# Mutating a minibinder against a RelE/StbE toxin

The starting design is a 63-residue minibinder that lays its second helix across the helices and strands of its target, a RelE/StbE family addiction module toxin from Pseudomonadota. All structures and outcomes here are computational predictions, untested by experiment.

Target sequence: MIVVWLQDALDDLDRNIDYIAERNPSAAVDQDELITDQVSAHANFPEMGRTGRMKTTRELVIQGTAFIAVYRVKKRYKIVEVIRLLHGNQQWP

Starting binder: MLDPFDYDYWEEYLTEEEAREFEEAQEQAFREYGEKNPPRYYLALQMIDRKMKMKVLKRLLAQ

Co-folded model of the target and the binder:
């Protein structure tokens, strides 16, 4: 399946990575890779994510980070849409 | 403390191979979304930019 990051999720990713980069640029690169690589690999098995807080969503815990990707599967289009990237205990919705 | 190497200008550091990879990815996104789905095309371009930026920064930081 193809992964599409919606604008809110891209903004979440950029904001969190930029925060890390201000302190440790190498860690920011490593975290970005962990997030994007795991989301891309997960798109091959999108049903493996746990049921999300909202109906029609699923959640992927990004191993090695403090982040959770919120996504939905558009089976008709063979797309996994990443809706948000949440920091651990961040409340959402 | 910030790294004195500011990564905001990463495009200036593309190798020839990386520049070719970047252009090919942009062309593929245009073929897939360009006229049919402009909002998705814009999202794809942002992700392509981000992926190439991280590739370049990883290489430069490893020096």
């Amino acid at each position: 399946m193809i992964v599409v990051w919606l604008q809110d999720a891209l903004d979440d990713l950029d904001r969190n990575i930029d925060y890390i980069a201000e302190r440790n640029p190498s860690a920011a690169v490593d975290q970005d890779e962990l997030i994007t690589d795991q989301v891309s690999a997960h798109a091959n098995f999108p049903e493996m994510g746990r049921t999300g807080r909202m109906k029609t969503t699923r959640e992927l815990v990004i191993q090695g980070t403090a982040f959770i990707a919120v996504y939905r599967v558009k089976k008709r289009y063979k797309i996994v849409e990443v809706i948000r990237l949440l920091h651990g205990n961040q409340q959402w919705p | 403390m910030l790294d004195p190497f500011d990564y905001d200008y990463w495009e200036e550091y593309l190798t020839e191979e990386e520049a070719r990879e970047f252009e090919e990815a942009q062309e593929q996104a245009f073929r897939e979304y360009g006229e049919k789905n402009p909002p998705r095309y814009y999202l794809a371009l942002q992700m392509i930019d981000r992926k190439m930026k991280m590739k370049v920064l990883k290489r430069l930081l490893a020096q």

At one end of helix 2, binder R40, L43 and M47 cover the target from V4 to Q7. In the middle, binder Q46 hydrogen-bonds to target Q7, and binder R50 pairs with target D14 and D32. Farther along, binder M54, K58 and L61 follow the target helix that carries P25, V29 and E33. From a loop, binder Y7 adds a hydrogen bond to target D18.

Each mutant is built on the incumbent, the best design so far, and compared with it.

## Y33R, R40V and R50M

Binder Y33, in helix 1, grazes target I2, and binder R40 rests on target V4. Binder R50 lies against target L13 and D14, with salt bridges to D14 and D32.

Predicted binding is far weaker, and the mutant cannot be placed reliably on the target. Losing a polar group between the target's aspartates may contribute, but the effects of these mutations cannot be separated.

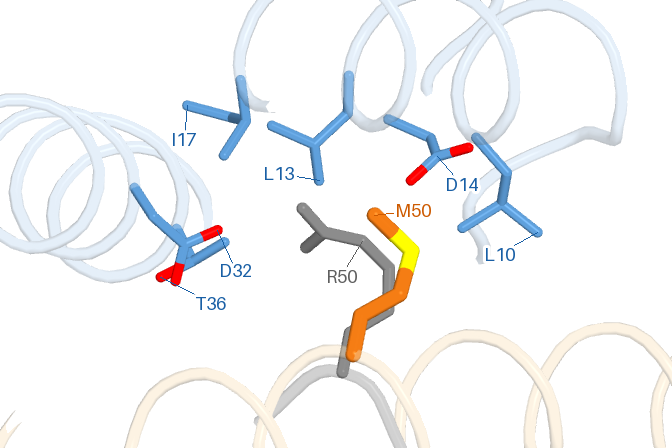
Binder R50M near target L13, D14 and D32, with the old side chain gray, the new one orange and target residues blue. Only one of the repeated predictions is pictured each time, with dashes for its possible hydrogen bonds; the text counts only contacts that most of the models share.

## Q46A

Binder Q46 hydrogen-bonds to target Q7 and leans on target L10. With alanine there, predicted binding is weaker.

The hydrogen bond is gone and the methyl group hardly reaches target L10. Binder M47 now touches that leucine, but apparently cannot make up for the glutamine's reach and polar tip.

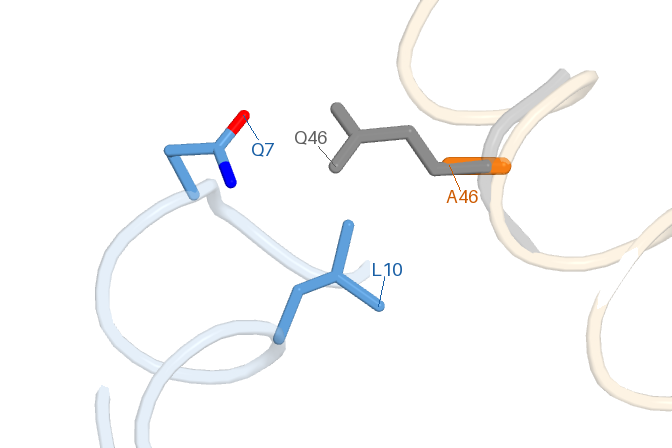
Binder Q46A beside target Q7 and L10.

## Q46M

Methionine replaces the same glutamine, the partner of target Q7 and L10. The mutant is predicted to bind far more weakly.

It keeps the packing against target L10 but makes no hydrogen bond to Q7, which suggests that filling the space is not enough and the amide matters. The contacts do not explain why methionine fares worse than alanine.

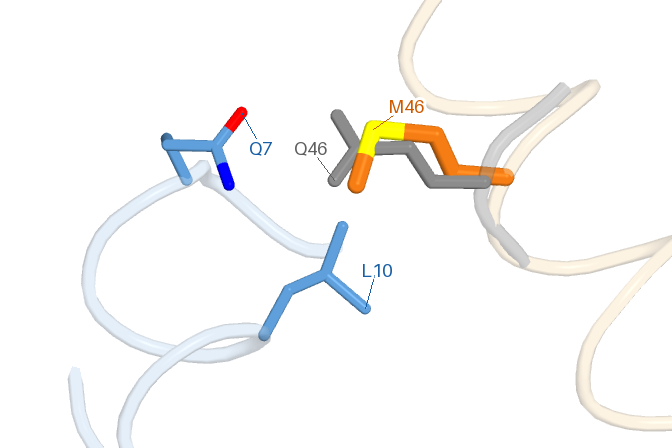
Binder Q46M beside target Q7 and L10.

## L2K and M54S

Binder L2 is a loop residue with no lasting target contact, whereas binder M54 sits on target V29 and D32. Predicted binding becomes much weaker, and no dependable pose emerges.

The likelier cause is M54S, since a small polar serine would cover the target valine poorly, though L2K may share the blame.

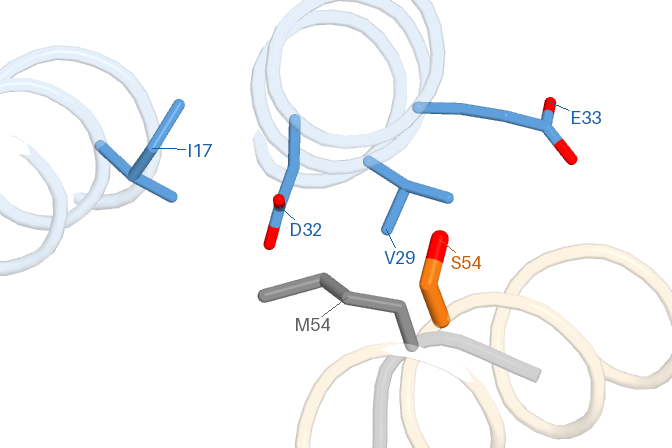
Binder M54S among target I17, V29, D32 and E33.

## M1N and K58N

Binder M1 has no regular partner on the target. Binder K58 lies across target V29 and forms a salt bridge with E33. Together the mutations give weaker predicted binding.

Binder N58 still touches target V29 but loses the salt bridge, and binder N1 stays free. The missing charge pair is a plausible cause, although it is not tested alone.

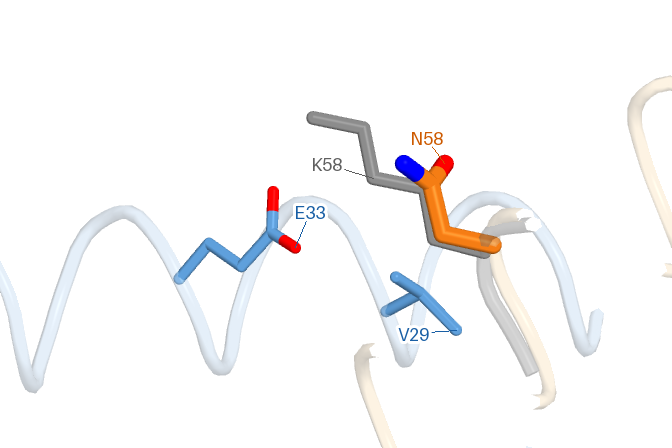
Binder K58N next to target V29 and E33.

## M1D and Q46N

This mutant changes the binder's free first residue and shortens Q46, which meets target Q7 and L10. Predicted binding is far weaker, with no trustworthy placement of the binder.

Asparagine keeps the amide but is a methylene shorter, so it may fall short of target Q7. An effect of the new aspartate cannot be excluded. The starting design remains the incumbent.

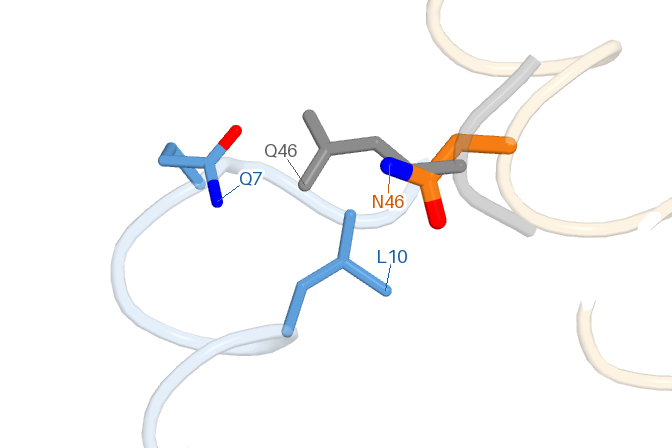
Binder Q46N with target Q7 and L10.

## Y33F and K51R

Binder Y33 only brushes target I2, and binder K51 makes no persistent contact. Predicted binding is stronger, and this mutant becomes the incumbent.

Binder F33 now packs against target I2, while R51 still has no settled partner. Elsewhere, binder E32, R40 and L43 gain contacts with target I2, I79 and V4, respectively. Removing the hydroxyl may let the ring settle onto the nonpolar side chains of the target's strands, but neither mutation can be credited alone.

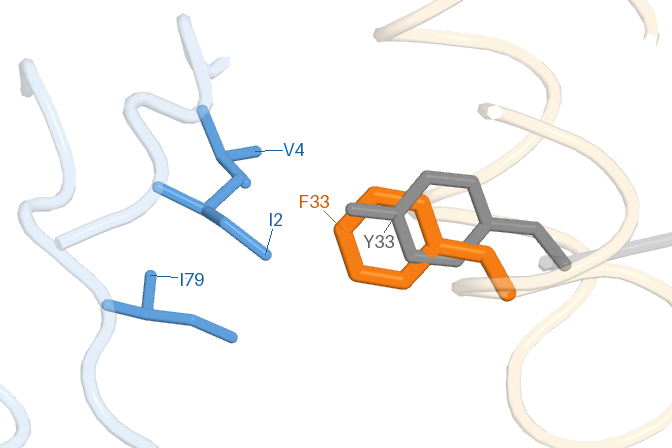
Binder Y33F near target I2, V4 and I79.

## E32A, Q46N and R50G

Binder E32 touches target I2, binder Q46 engages target Q7 and L10, and binder R50 rests on target L13 while bridging to D14 and D32. Changing them together leaves predicted binding far weaker and the pose uncertain.

Every side chain is shortened, and glycine also tends to destabilize a helix. Lost contacts and a looser helix 2 could both contribute.

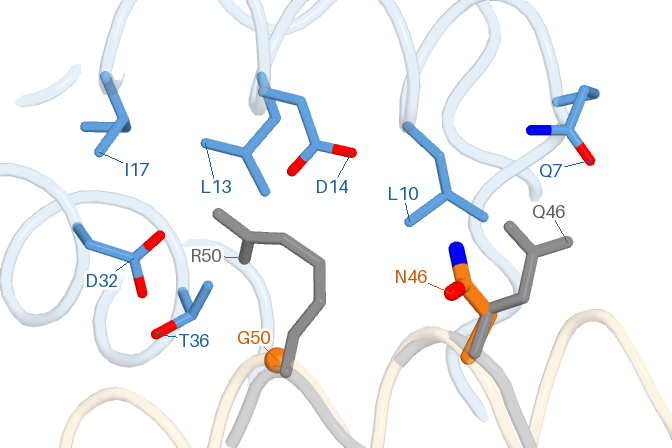
Binder R50G and Q46N, laid onto the earlier design's pose, near target Q7, L10, L13, D14 and D32.

## M47F

Binder M47 lies against target W5. Phenylalanine makes predicted binding stronger, and the mutation is carried forward.

The ring keeps target W5 and also reaches L10 and T36, while binder F33 picks up target I79. A broad, rigid aromatic side chain probably fills this largely nonpolar patch better than flexible methionine does.

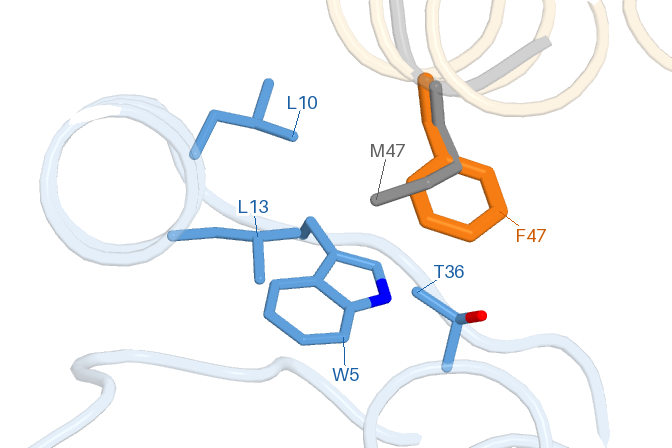
Binder M47F among target W5, L10, L13 and T36.

## R40I and R51H

In the incumbent, binder R40 contacts target V4 and I79 and pairs with E81, but sits near the like charge of target K74. Binder R51 now has a salt bridge to target D37. With both replaced, predicted binding is essentially unchanged, so the incumbent stays.

Binder I40 retains only target V4, binder H51 has no stable contact, and binder P4 gains target P25. Relief from the repulsion may offset the lost interactions, or those salt bridges may simply be worth little.

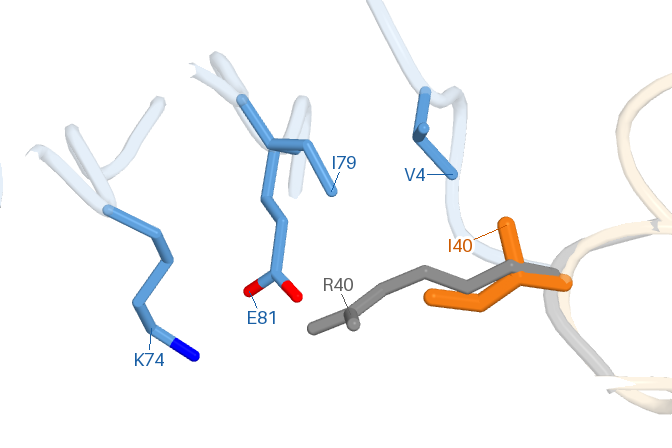
Binder R40I near target V4, K74, I79 and E81.

## R50V

Here binder R50, with its packing on target L13 and salt bridges to D14 and D32, is changed alone. The result is far weaker predicted binding, without a well-defined pose.

Valine is short, branched near the backbone and a mediocre helix former. It probably suits neither the middle of helix 2 nor the acidic surface opposite, to which it offers no polar group.

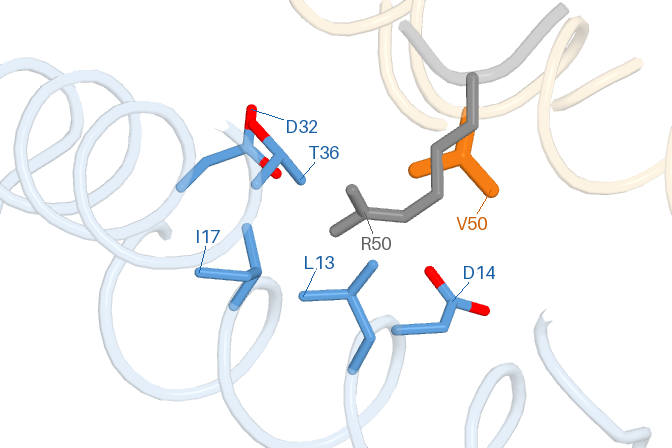
Binder R50V facing target L13, D14, I17, D32 and T36.

## M1Q, Y9R and R40Y

Binder M1 and Y9 are loop residues without lasting target contacts. Binder R40 lies over target V4 and I79, attracted by E81 and repelled by K74. This combination is predicted to bind more strongly and takes over as the incumbent.

Binder Y40 packs against target V4, I79 and E81 and hydrogen-bonds to K74 and E81. Tyrosine seems well matched, with a ring for the nonpolar surface and a neutral hydroxyl that can engage either charge. Binder Q1 and R9 remain unengaged, but an indirect contribution from them is possible.

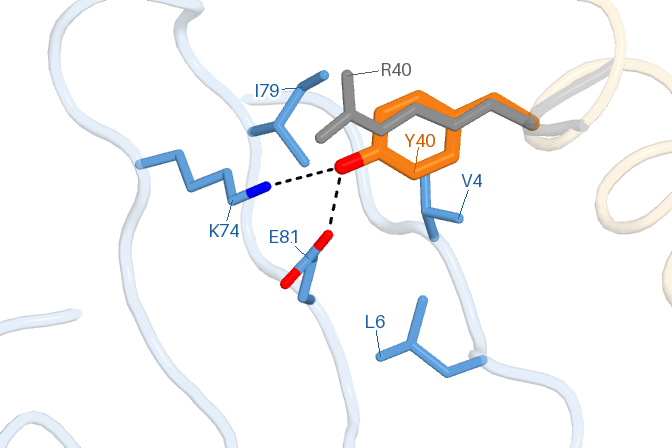
Binder R40Y among target V4, L6, K74, I79 and E81.

## F33A

Binder F33 covers target I2 and V4 in the incumbent. Cutting it back to alanine gives weaker predicted binding.

Alanine makes no consistent contact with the target. This single mutation supports the idea that the ring supplies useful hydrophobic packing from helix 1.

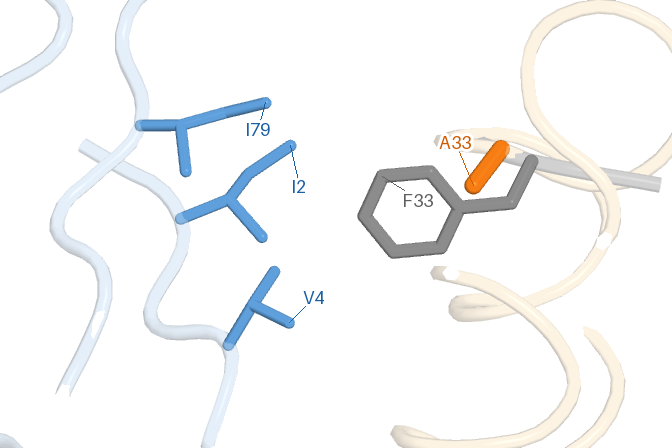
Binder F33A near target I2, V4 and I79.

## R51A

Binder R51 now touches and hydrogen-bonds to target T36 and forms a salt bridge with D37. With alanine, predicted binding stays about the same, and the incumbent keeps its arginine.

All of those contacts disappear, so they seem to contribute little overall. Polar interactions often barely repay the cost of shedding water and ordering a long side chain.

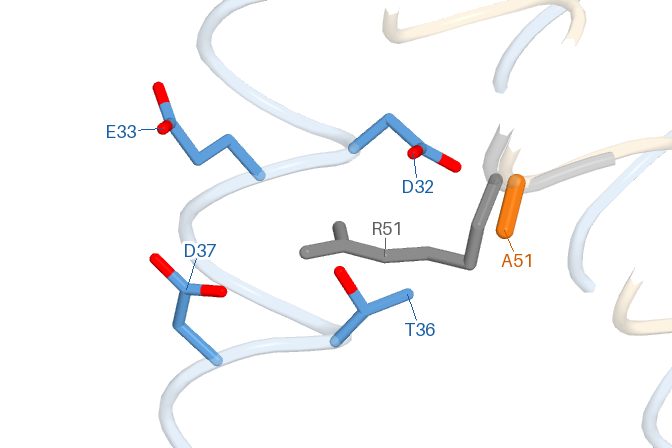
Binder R51A opposite target D32, E33, T36 and D37.

## K58R

Binder K58 rests on target V29 and pairs with E33. Arginine leaves predicted binding comparable and is not adopted.

It preserves those contacts and adds a salt bridge to target D30. Either long, positive side chain appears to serve, with no evident benefit from the extra pairing.

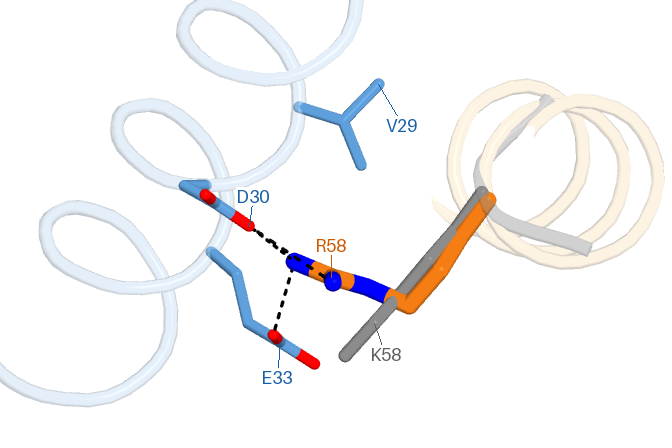
Binder K58R beside target V29, D30 and E33.

## R50Q

Glutamine replaces binder R50, which still lies on target L13 and bridges to D14 and D32. Predicted binding holds roughly level, and the incumbent is retained.

Binder Q50 hydrogen-bonds to the backbone of target L10, and its neighbours adjust. Binder L43 gains target L10, binder R51 switches from target D37 to D32, and binder K53 pairs with target D18. These contacts may compensate for the lost salt bridges. Set beside valine, this suggests that the position needs a fairly long, polar, helix-friendly residue, which need not be charged.

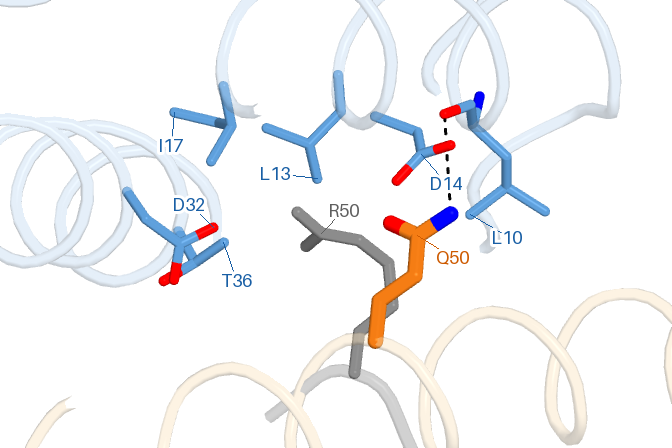
Binder R50Q near target L10, L13, D14 and D32.

## The design with M1Q, Y9R, Y33F, R40Y, M47F and K51R

The best design overall combines Y33F and K51R, then M47F, then M1Q, Y9R and R40Y. Its predicted binding is far stronger than that of the starting design, and its interface is modelled with confidence.

Final binder: QLDPFDYDRWEEYLTEEEAREFEEAQEQAFREFGEKNPPYYYLALQFIDRRMKMKVLKRLLAQ

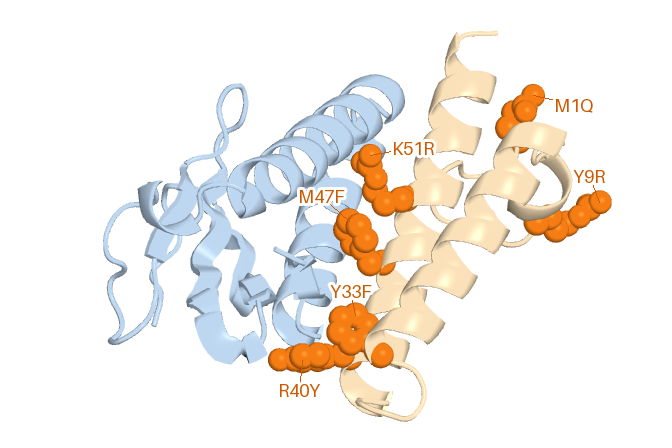
The whole final complex, with the target pale blue, the binder pale orange and side chains that differ from the start as orange spheres.

## What this target wants from a binder

The predictions favor aromatic side chains over the target's strands. Phenylalanine suits binder position 47, against target W5, L10 and T36, and position 33, against target I2 and V4, and single mutations support both. Tyrosine at binder position 40 appears to suit the mixed surface of target V4, I79, K74 and E81, although its effect is never isolated.

In the middle of helix 2, they favor polar side chains with enough reach: glutamine at binder position 46 for target Q7, and arginine or glutamine at position 50. Farther along, mutants with several changes suggest keeping methionine at binder position 54 over target V29, and a positive charge at 58 for target E33, where lysine and arginine do about equally well. Binder F5, L43 and L61 also pack against the target, but are never varied.

The changes to avoid are alanine at binder position 33, alanine or methionine at 46, and valine at 50, and probably also asparagine at 46 or 58 and serine at 54. Salt bridges alone are a poor guide, since neither removing the one at binder position 51 nor adding another at 58 appreciably changes predicted binding.